# Nanobody mutations against a Bacillus YolD-like family protein

Target, the YolD-like family protein from Bacillus: MKFILPEHNEALRQLHLAKKIERLVLSPEQLEEFEYTIATAMSEDLALNFDLFDNRFVREITGKVGYVDHLRKEFKVKDDRGDTNFIRFADILNVKTP

Starting nanobody, numbered sequentially along the chain: EVQLVESGGGLVQPGGSLRLSCAASGFISKLSYMSWVRQAPGKGLEWVSYIQGVQNETNYADSVKGRFTISRDNSKNTLYLQMNSLRAEDTASYYCARRGLFQDGFTVWGQGTLVTVSS

Modelled complex:
């Protein structure tokens, strides 16, 4: 019989908190900083590191934004393996230069 | 803090043209939505046009389609509205406005510039 380890329970709690944090409105100032960072990286053809909410988990993608779809509210990002990723605005928890 | 200042309004005859400018003080990213909105005397606000995204995708109200052209120059941090074939019903105060990429509405507005189209 295998017991659930305490650190496993803490990981599940952290995932729940991350989902709750996503439900909290990011501040207008944070969102403006994200926009500035993304716009600047696109102008300079630089990659970005995105922290994304993905079904109760935080997932990272590093890549270059090639297109902004204002209708779908998503970015088209080509990652460092050459794969295309569609990143929804609502899933973004953070964005920074690598 | 970003501030928007419109200019280029004035008195013009029907069929004439004007070019409005909206200068921004402070950074406005190329990802922002920029818009022109007008208010005729004694009337409510009417959306005129917007430009969005890196590709400068544009859209226009039916009332101005084919006559007005929105554009922006990111190097000068300036939004423009070229108004051709002006009509009396285009008489209004014209405002520029900015909406951030992640925002649901336009949160920064200029004070407006008056356009009067009269014989």
């Amino acid at each position: 019989m295998k017991f659930i380890l305490p650190e496993h329970n803490e990981a599940l709690r952290q995932l729940h908190l991350a989902k709750k944090i996503e439900r909290l409105v990011l501040s207008p100032e944070q969102l403006e900083e994200f926009e500035y960072t993304i716009a600047t990286a696109m102008s300079e053809d630089l990659a970005l590191n995105f922290d994304l909410f993905d079904n109760r988990f935080v997932r990272e993608i590093t890549g270059k934004v090639g297109y902004v779809d204002h209708l779908r509210k998503e970015f088209k990002v080509k990652d460092d393996r050459g794969d295309t990723n569609f990143i929804r605005f609502a899933d973004i928890l953070n964005v920074k230069t690598p | 803090e970003v501030q928007l200042v419109e200019s280029g309004g004035g008195l013009v005859q029907p069929g004439g043209s004007l070019r409005l400018s909206c200068a921004a003080s402070g950074f406005i990213s190329k990802l922002s939505y920029m818009s022109w909105v007008r208010q005729a005397p004694g009337k409510g606000l009417e959306w005129v046009s917007y430009i969005q995204g890196v590709q400068n995708e544009t859209n226009y109200a039916d009332s101005v389609k084919g006559r007005f052209t929105i554009s922006r120059d990111n190097s000068k941090n300036t939004l423009y509205l070229q108004m051709n074939s002006l009509r009396a019903e285009d008489t209004a105060s014209y405002y520029c406005a900015r909406r951030g990429l992640f925002q649901d509405g336009f949160t920064v507005w200029g004070q407006g510039t008056l356009v009067t189209v009269s014989s």

All structures and binding outcomes here are computed predictions, not measurements.

## Y33I + L101P

The starting nanobody is the initial baseline. Its Y33 (CDR1) packs and hydrogen-bonds with target H70, while its L101 (CDR3) rests against target E35, F75 and F89 and makes a backbone hydrogen bond to E35. The calculation strongly disfavors the variant, and no reliable pose emerges. Proline lacks a backbone NH and could disrupt that bond, though the two mutations are not separated.

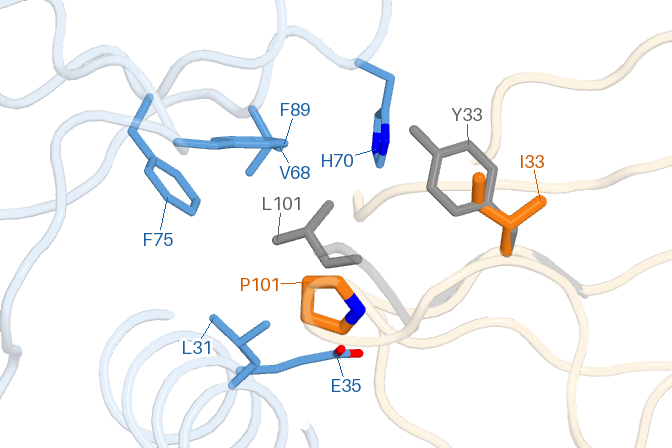
L101P and Y33I, overlaid on the earlier pose near target E35, H70, F75 and F89, with old side chains gray, new ones orange and target residues blue. Dashes in these pictures mark polar contacts in a single prediction; the text goes by what most predictions agree on, which may be fewer bonds.

## E57D + F102Y

Binder E57 (CDR2) has no consistent contact, whereas F102 (CDR3) nestles among target L31, F34, E35, F75 and F89. This pair is heavily disfavored and cannot be placed with confidence. Burying a tyrosine hydroxyl in a mostly nonpolar pocket is a plausible cost.

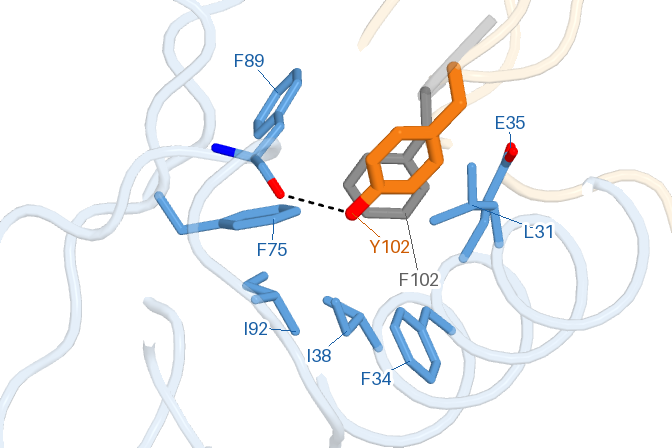
F102Y among target L31, F34, I38, F75, F89 and I92.

## R98Y

In CDR3, R98 forms salt bridges with target E32 and E35. Its replacement is disfavored by the calculation. Tyrosine only grazes E35, and binder S32 loses a hydrogen bond to the same glutamate. This acidic stretch of helix seems to need a positive partner.

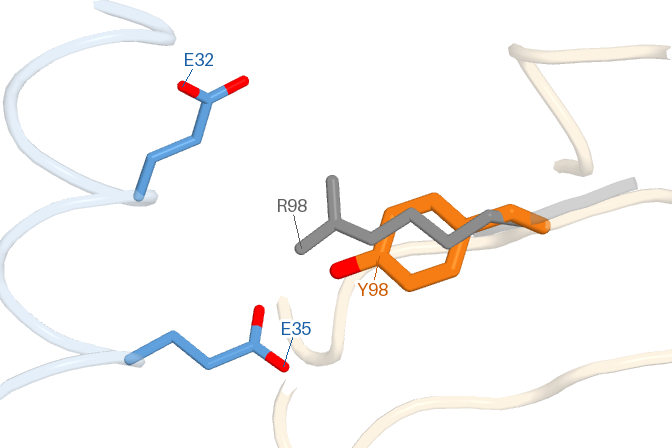
R98Y beside target E32 and E35.

## S29G + L101V

Binder S29 (CDR1) packs and hydrogen-bonds with target E35, and L101 touches E35, F75 and F89. The variant is strongly disfavored, with no dependable pose. Glycine removes a hydroxyl and valine has less reach than leucine, so either could be responsible.

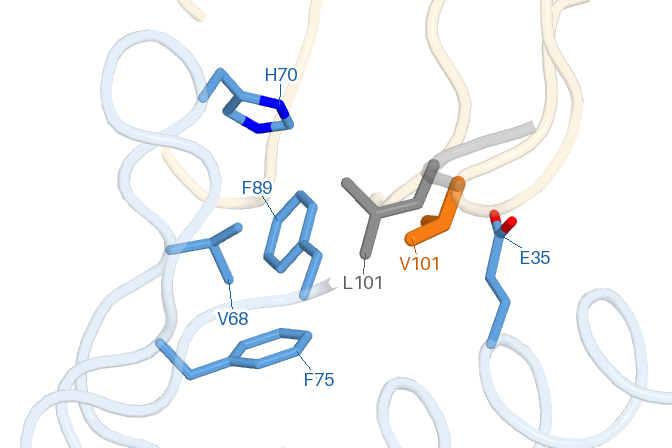
L101V overlaid on the earlier pose, near target E35, V68, F75 and F89.

## S32T

S32, in CDR1, hydrogen-bonds to target E35 through both backbone and side chain. The calculation disfavors threonine here by a wide margin. Only the backbone bond survives, suggesting that the extra methyl keeps the hydroxyl from aligning with the carboxylate.

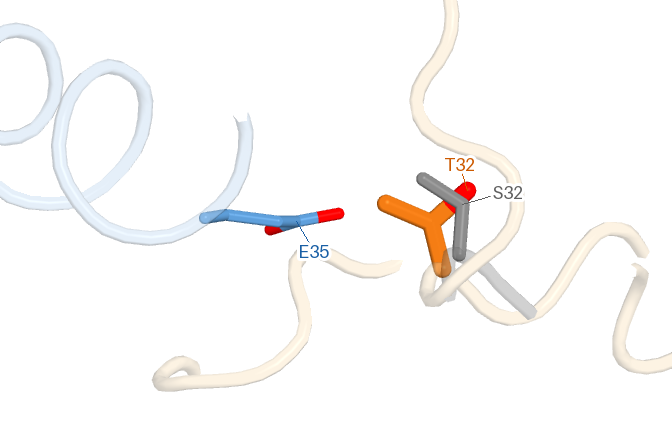
S32T next to target E35.

## Q52R + R99K

Binder Q52 (CDR2) lies against target H70, and R99 (CDR3) sits close to the like charge of target K73. The calculation is essentially indifferent to this pair, so the baseline stays. In a shifted pose, R52 still meets H70, K99 has no lasting contact, and binder F102 gains target I38. Easing the apparent repulsion brings no net benefit in this combination.

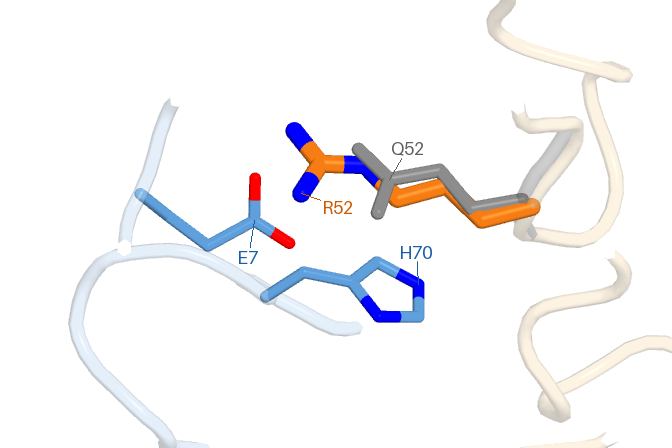
Q52R with target E7 and H70, the old binder overlaid on the new pose.

## S29E + Q103Y

Binder S29 hydrogen-bonds to target E35, while Q103 (CDR3) just brushes target P28, L31 and E32. Together the mutations are sharply disfavored and leave the pose uncertain. A glutamate facing E35 would probably be repelled, although the bulky tyrosine may contribute.

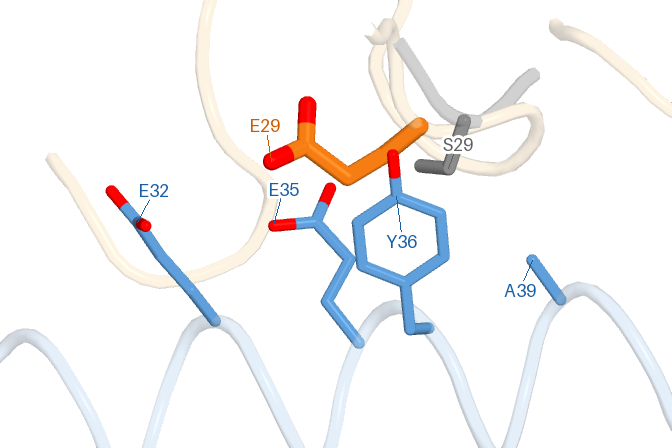
S29E near target E32, E35, Y36 and A39.

## K30Y + Q55R

K30 (CDR1) hydrogen-bonds to target S43, and Q55 (CDR2) leans on target Y67. The calculation strongly disfavors the variant. Yet Y30 packs against A39 and S43 and bonds to the A39 backbone, while R55 keeps Y67. These contacts do not explain the loss.

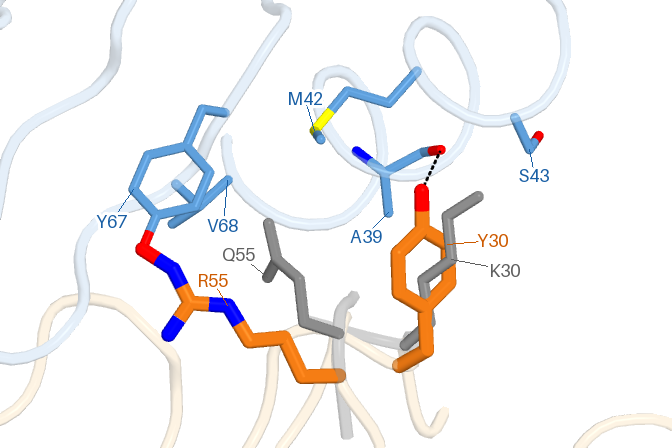
K30Y and Q55R near target A39, M42, S43, Y67 and V68.

## Q52Y

Binder Q52 rests on target H70. Tyrosine is favored by the calculation, and Q52Y enters the baseline. The partner is still H70, but a flat, rigid ring likely covers the imidazole better than a flexible glutamine does.

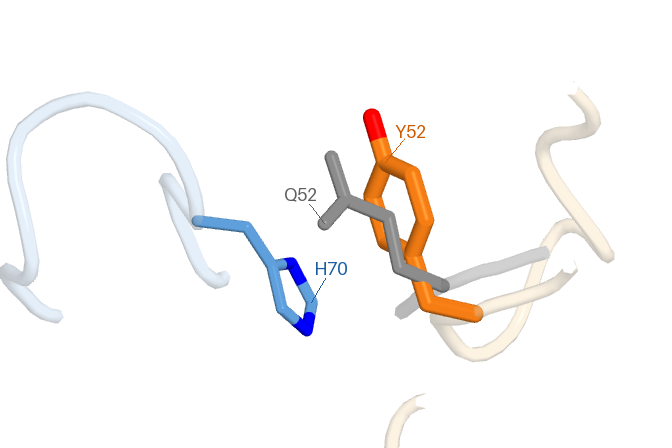
Q52Y against target H70.

## Y52K

The newly introduced Y52 packs against target H70. Exchanging it for lysine is heavily disfavored. K52 still reaches the histidine, so the quality of the contact seems to matter: a flexible, charged chain offers no aromatic face.

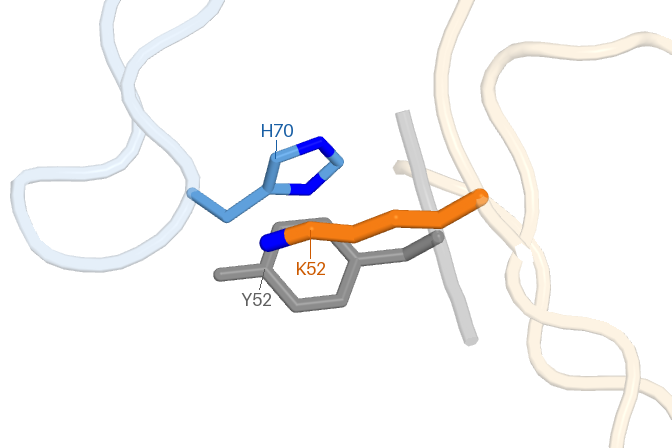
Y52K beside target H70.

## Y52T + D104T

Binder Y52 contacts target H70, and in this baseline D104 (CDR3) forms a salt bridge with target K73. The calculation disfavors the double mutation. T52 stays on H70, but T104 has no stable partner. Binder K30, Q55 and L101 pick up target S43, Y67 and V68, respectively, which apparently cannot offset losing the ring, the salt bridge or both.

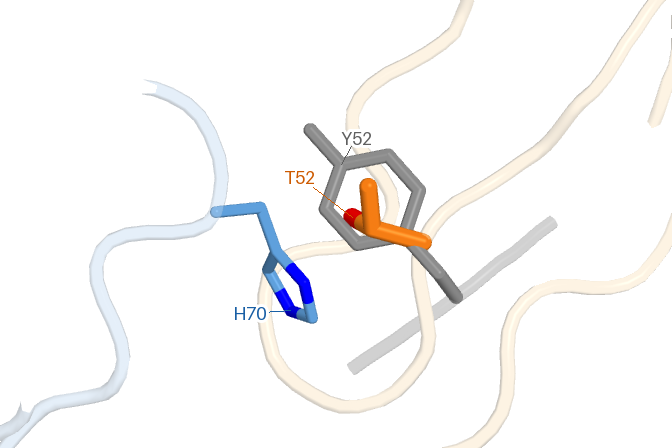
Y52T beside target H70.

## K30S + Y52F

Binder K30 has no persistent contact in the current baseline, and Y52 touches target H70. This variant is favored by the calculation, and both mutations are carried forward. S30 skims target A39, while F52 spans V68 and H70. Binder L31, Y50 and Q55 gain target V68, H70 and Y67, respectively. Meanwhile binder L31 loses M42, L101 stops packing on E35, and R99 no longer sits close to K73. A ring without a hydroxyl may settle better beside nonpolar V68, but the credit cannot be divided.

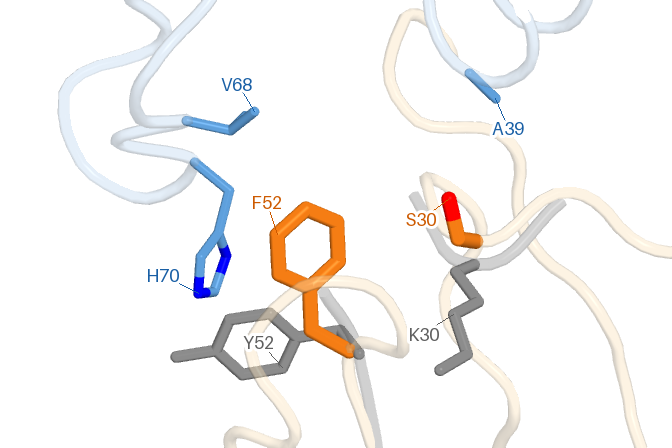
Y52F and K30S with target A39, V68 and H70.

## L31Q + S32D

Binder L31 (CDR1) packs against target E35, I38, A39 and V68, and S32 hydrogen-bonds to E35. The pair is strongly disfavored, and no trustworthy pose is found. Glutamine brings polarity to a largely hydrophobic patch and aspartate sets an acid beside E35, so both are plausible causes.

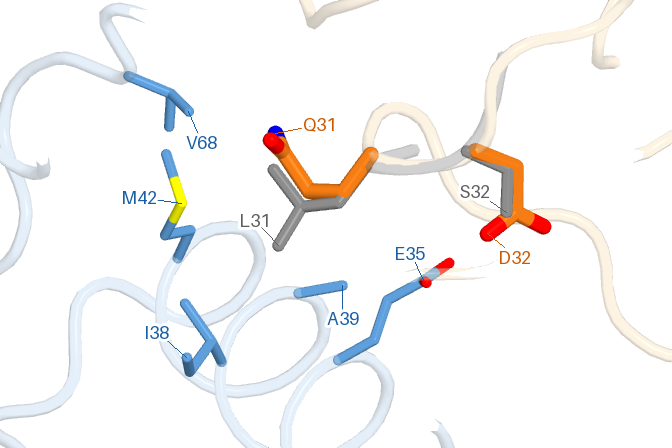
L31Q and S32D overlaid on the earlier pose, near target E35, I38, A39, M42 and V68.

## Y33I + Q55Y

Binder Y33 packs and hydrogen-bonds with target H70. Q55 lies along target Y67 and V68, bonding to the V68 backbone. The calculation favors the variant, and both mutations join the baseline. I33 keeps the H70 packing without the hydrogen bond, and Y55 retains the glutamine's contacts, possibly covering the strand more broadly. Binder L31 regains target M42, and L101 adds packing with E35 and H70. Since Y33I is tolerated here, L101P looks the likelier cause of the earlier loss, though the background differs.

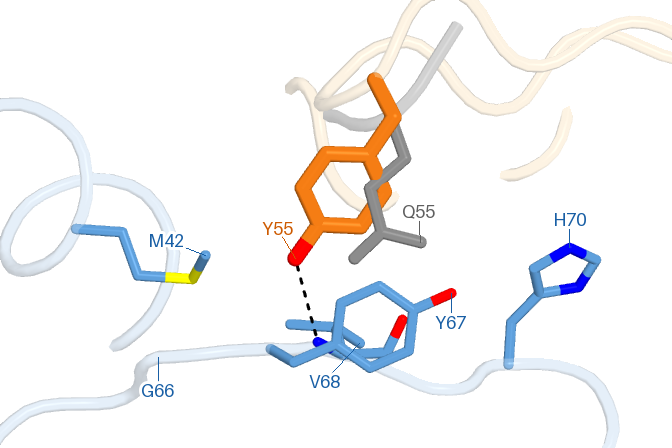
Q55Y near target M42, G66, Y67, V68 and H70.

## E57H + F102Y

Binder E57 now hydrogen-bonds to target H70, and F102 is enclosed by target L31, F34, E35, I38, F75, F89 and I92. The calculation heavily disfavors the pair and yields no convincing pose. This echoes E57D + F102Y and fits a pocket that rejects a hydroxyl, but both variants also alter position 57.

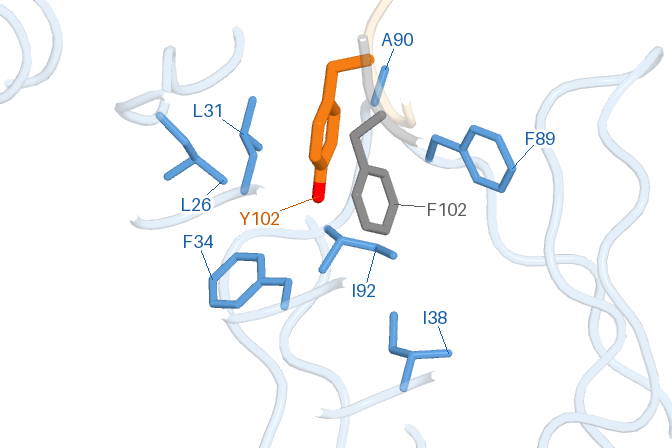
F102Y among target L31, F34, I38, F89 and I92.

## F52Y + G100T

Binder F52 covers target V68 and H70, while G100 (CDR3) lightly touches target E32 and E35. The variant is disfavored by a large margin. Y52 keeps only H70, and T100 presses against both glutamates. Binder R98 loses its salt bridge to E35, and L101 its packing there. Because tyrosine was acceptable at 52 before, crowding by threonine is the likelier explanation.

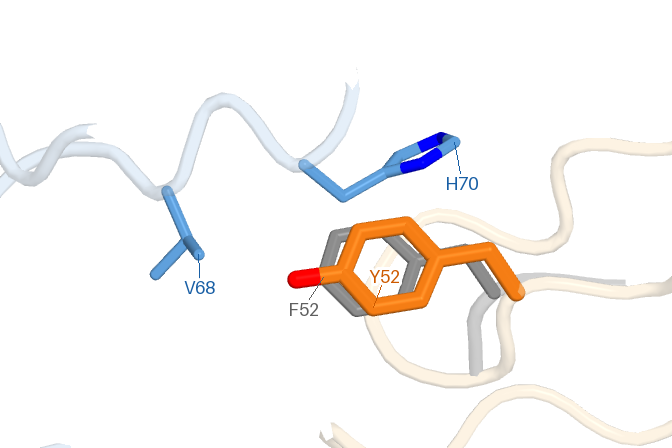
F52Y beside target V68 and H70.

## F52I + L101F

Binder F52 contacts target V68 and H70, and L101 fits among target E35, V68, H70, F75 and F89. The calculation strongly disfavors this combination. I52 loses V68, and F101 keeps the backbone bond to E35 but loses H70. Binder L31 and Y50 also part from target M42 and H70, respectively. Both new side chains are hydrophobic, which points to shape as the problem.

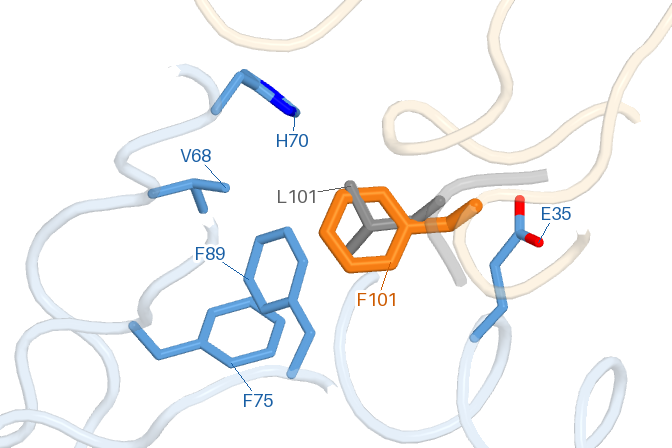
L101F among target E35, V68, H70, F75 and F89.

## R98N + F102I

Binder R98 pairs with target E32 and E35, and F102 fills the pocket around target F34, F75 and F89. These mutations are sharply disfavored. N98 finds no steady partner, and I102 gains a backbone bond to E35 but no longer reaches I38 or I92. Binder Q103 picks up target L31, while CDR1 loses contacts with E35 and M42. Lost charge pairing and a less filled pocket may both contribute.

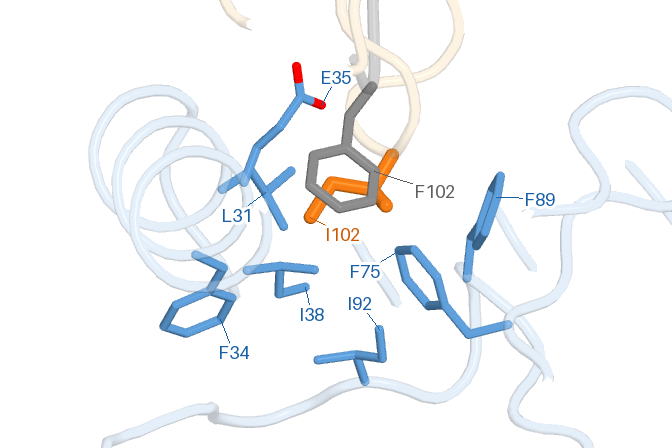
F102I among target L31, F34, I38, F75, F89 and I92.

## L31K

Binder L31 sits against target E35, I38, A39, M42 and V68. The calculation strongly disfavors lysine and cannot settle on a pose. Despite the nearby glutamate, this patch is mostly nonpolar, and burying a charge there is probably costly.

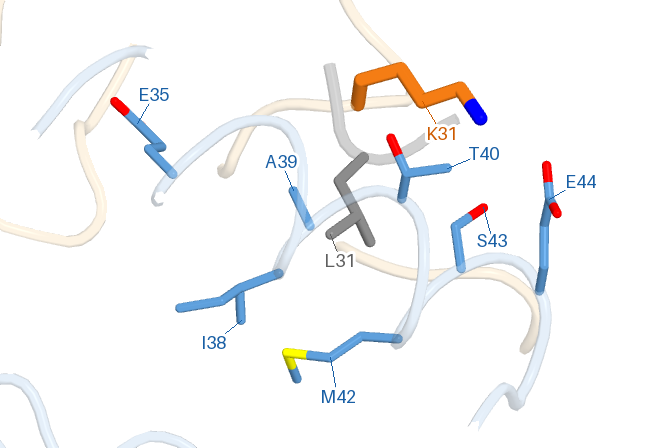
L31K near target E35, I38, A39, M42 and S43.

## The resulting design

The best design carries K30S + Y33I + Q52F + Q55Y. The calculation favors it greatly over the start, and its predicted interface is confident.

Final nanobody: EVQLVESGGGLVQPGGSLRLSCAASGFISSLSIMSWVRQAPGKGLEWVSYIFGVYNETNYADSVKGRFTISRDNSKNTLYLQMNSLRAEDTASYYCARRGLFQDGFTVWGQGTLVTVSS

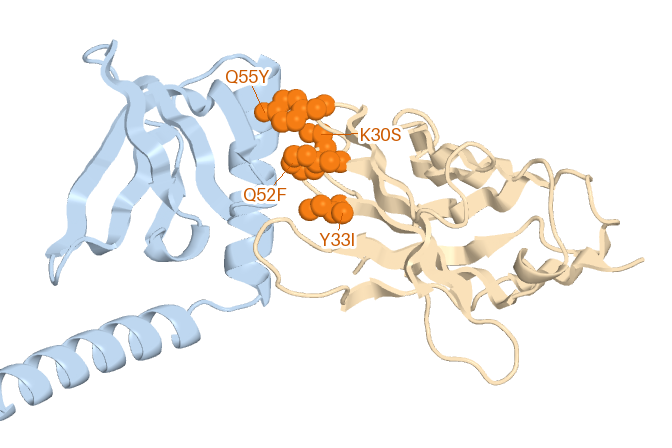
The whole final complex, with the target pale blue, the binder pale orange and side chains that differ from the start as orange spheres.

## What this target wants from a binder

The predictions favor a hydrophobic core of binder L31, L101 and F102. L31 covers target I38, A39, M42 and V68, L101 meets V68, F75 and F89, and F102 occupies the pocket lined by target L31, F34, I38, F75, F89 and I92. Every variant altering these residues is disfavored, even with nonpolar replacements, although only L31K is tested alone.

Target E35 is the polar hub. The calculation prefers small serines at binder 29 and 32 to hydrogen-bond with it, and arginine at 98 to bridge it and E32. Binder Q103 with target E32, and D104 with K73, add polar contacts alongside.

The predicted gains come mainly around target Y67, V68 and H70. An aromatic ring at binder 52 has the most direct support, while Y55, I33 and S30 are favored only as parts of pairs. Binder Y50 and E57 also hold H70.

The predictions argue against lysine at binder 31 or 52, threonine at 32 and loss of the charge at 98. With less certainty, they also discourage acids facing E35, added bulk at 100, reshaping 101 and a hydroxyl at 102.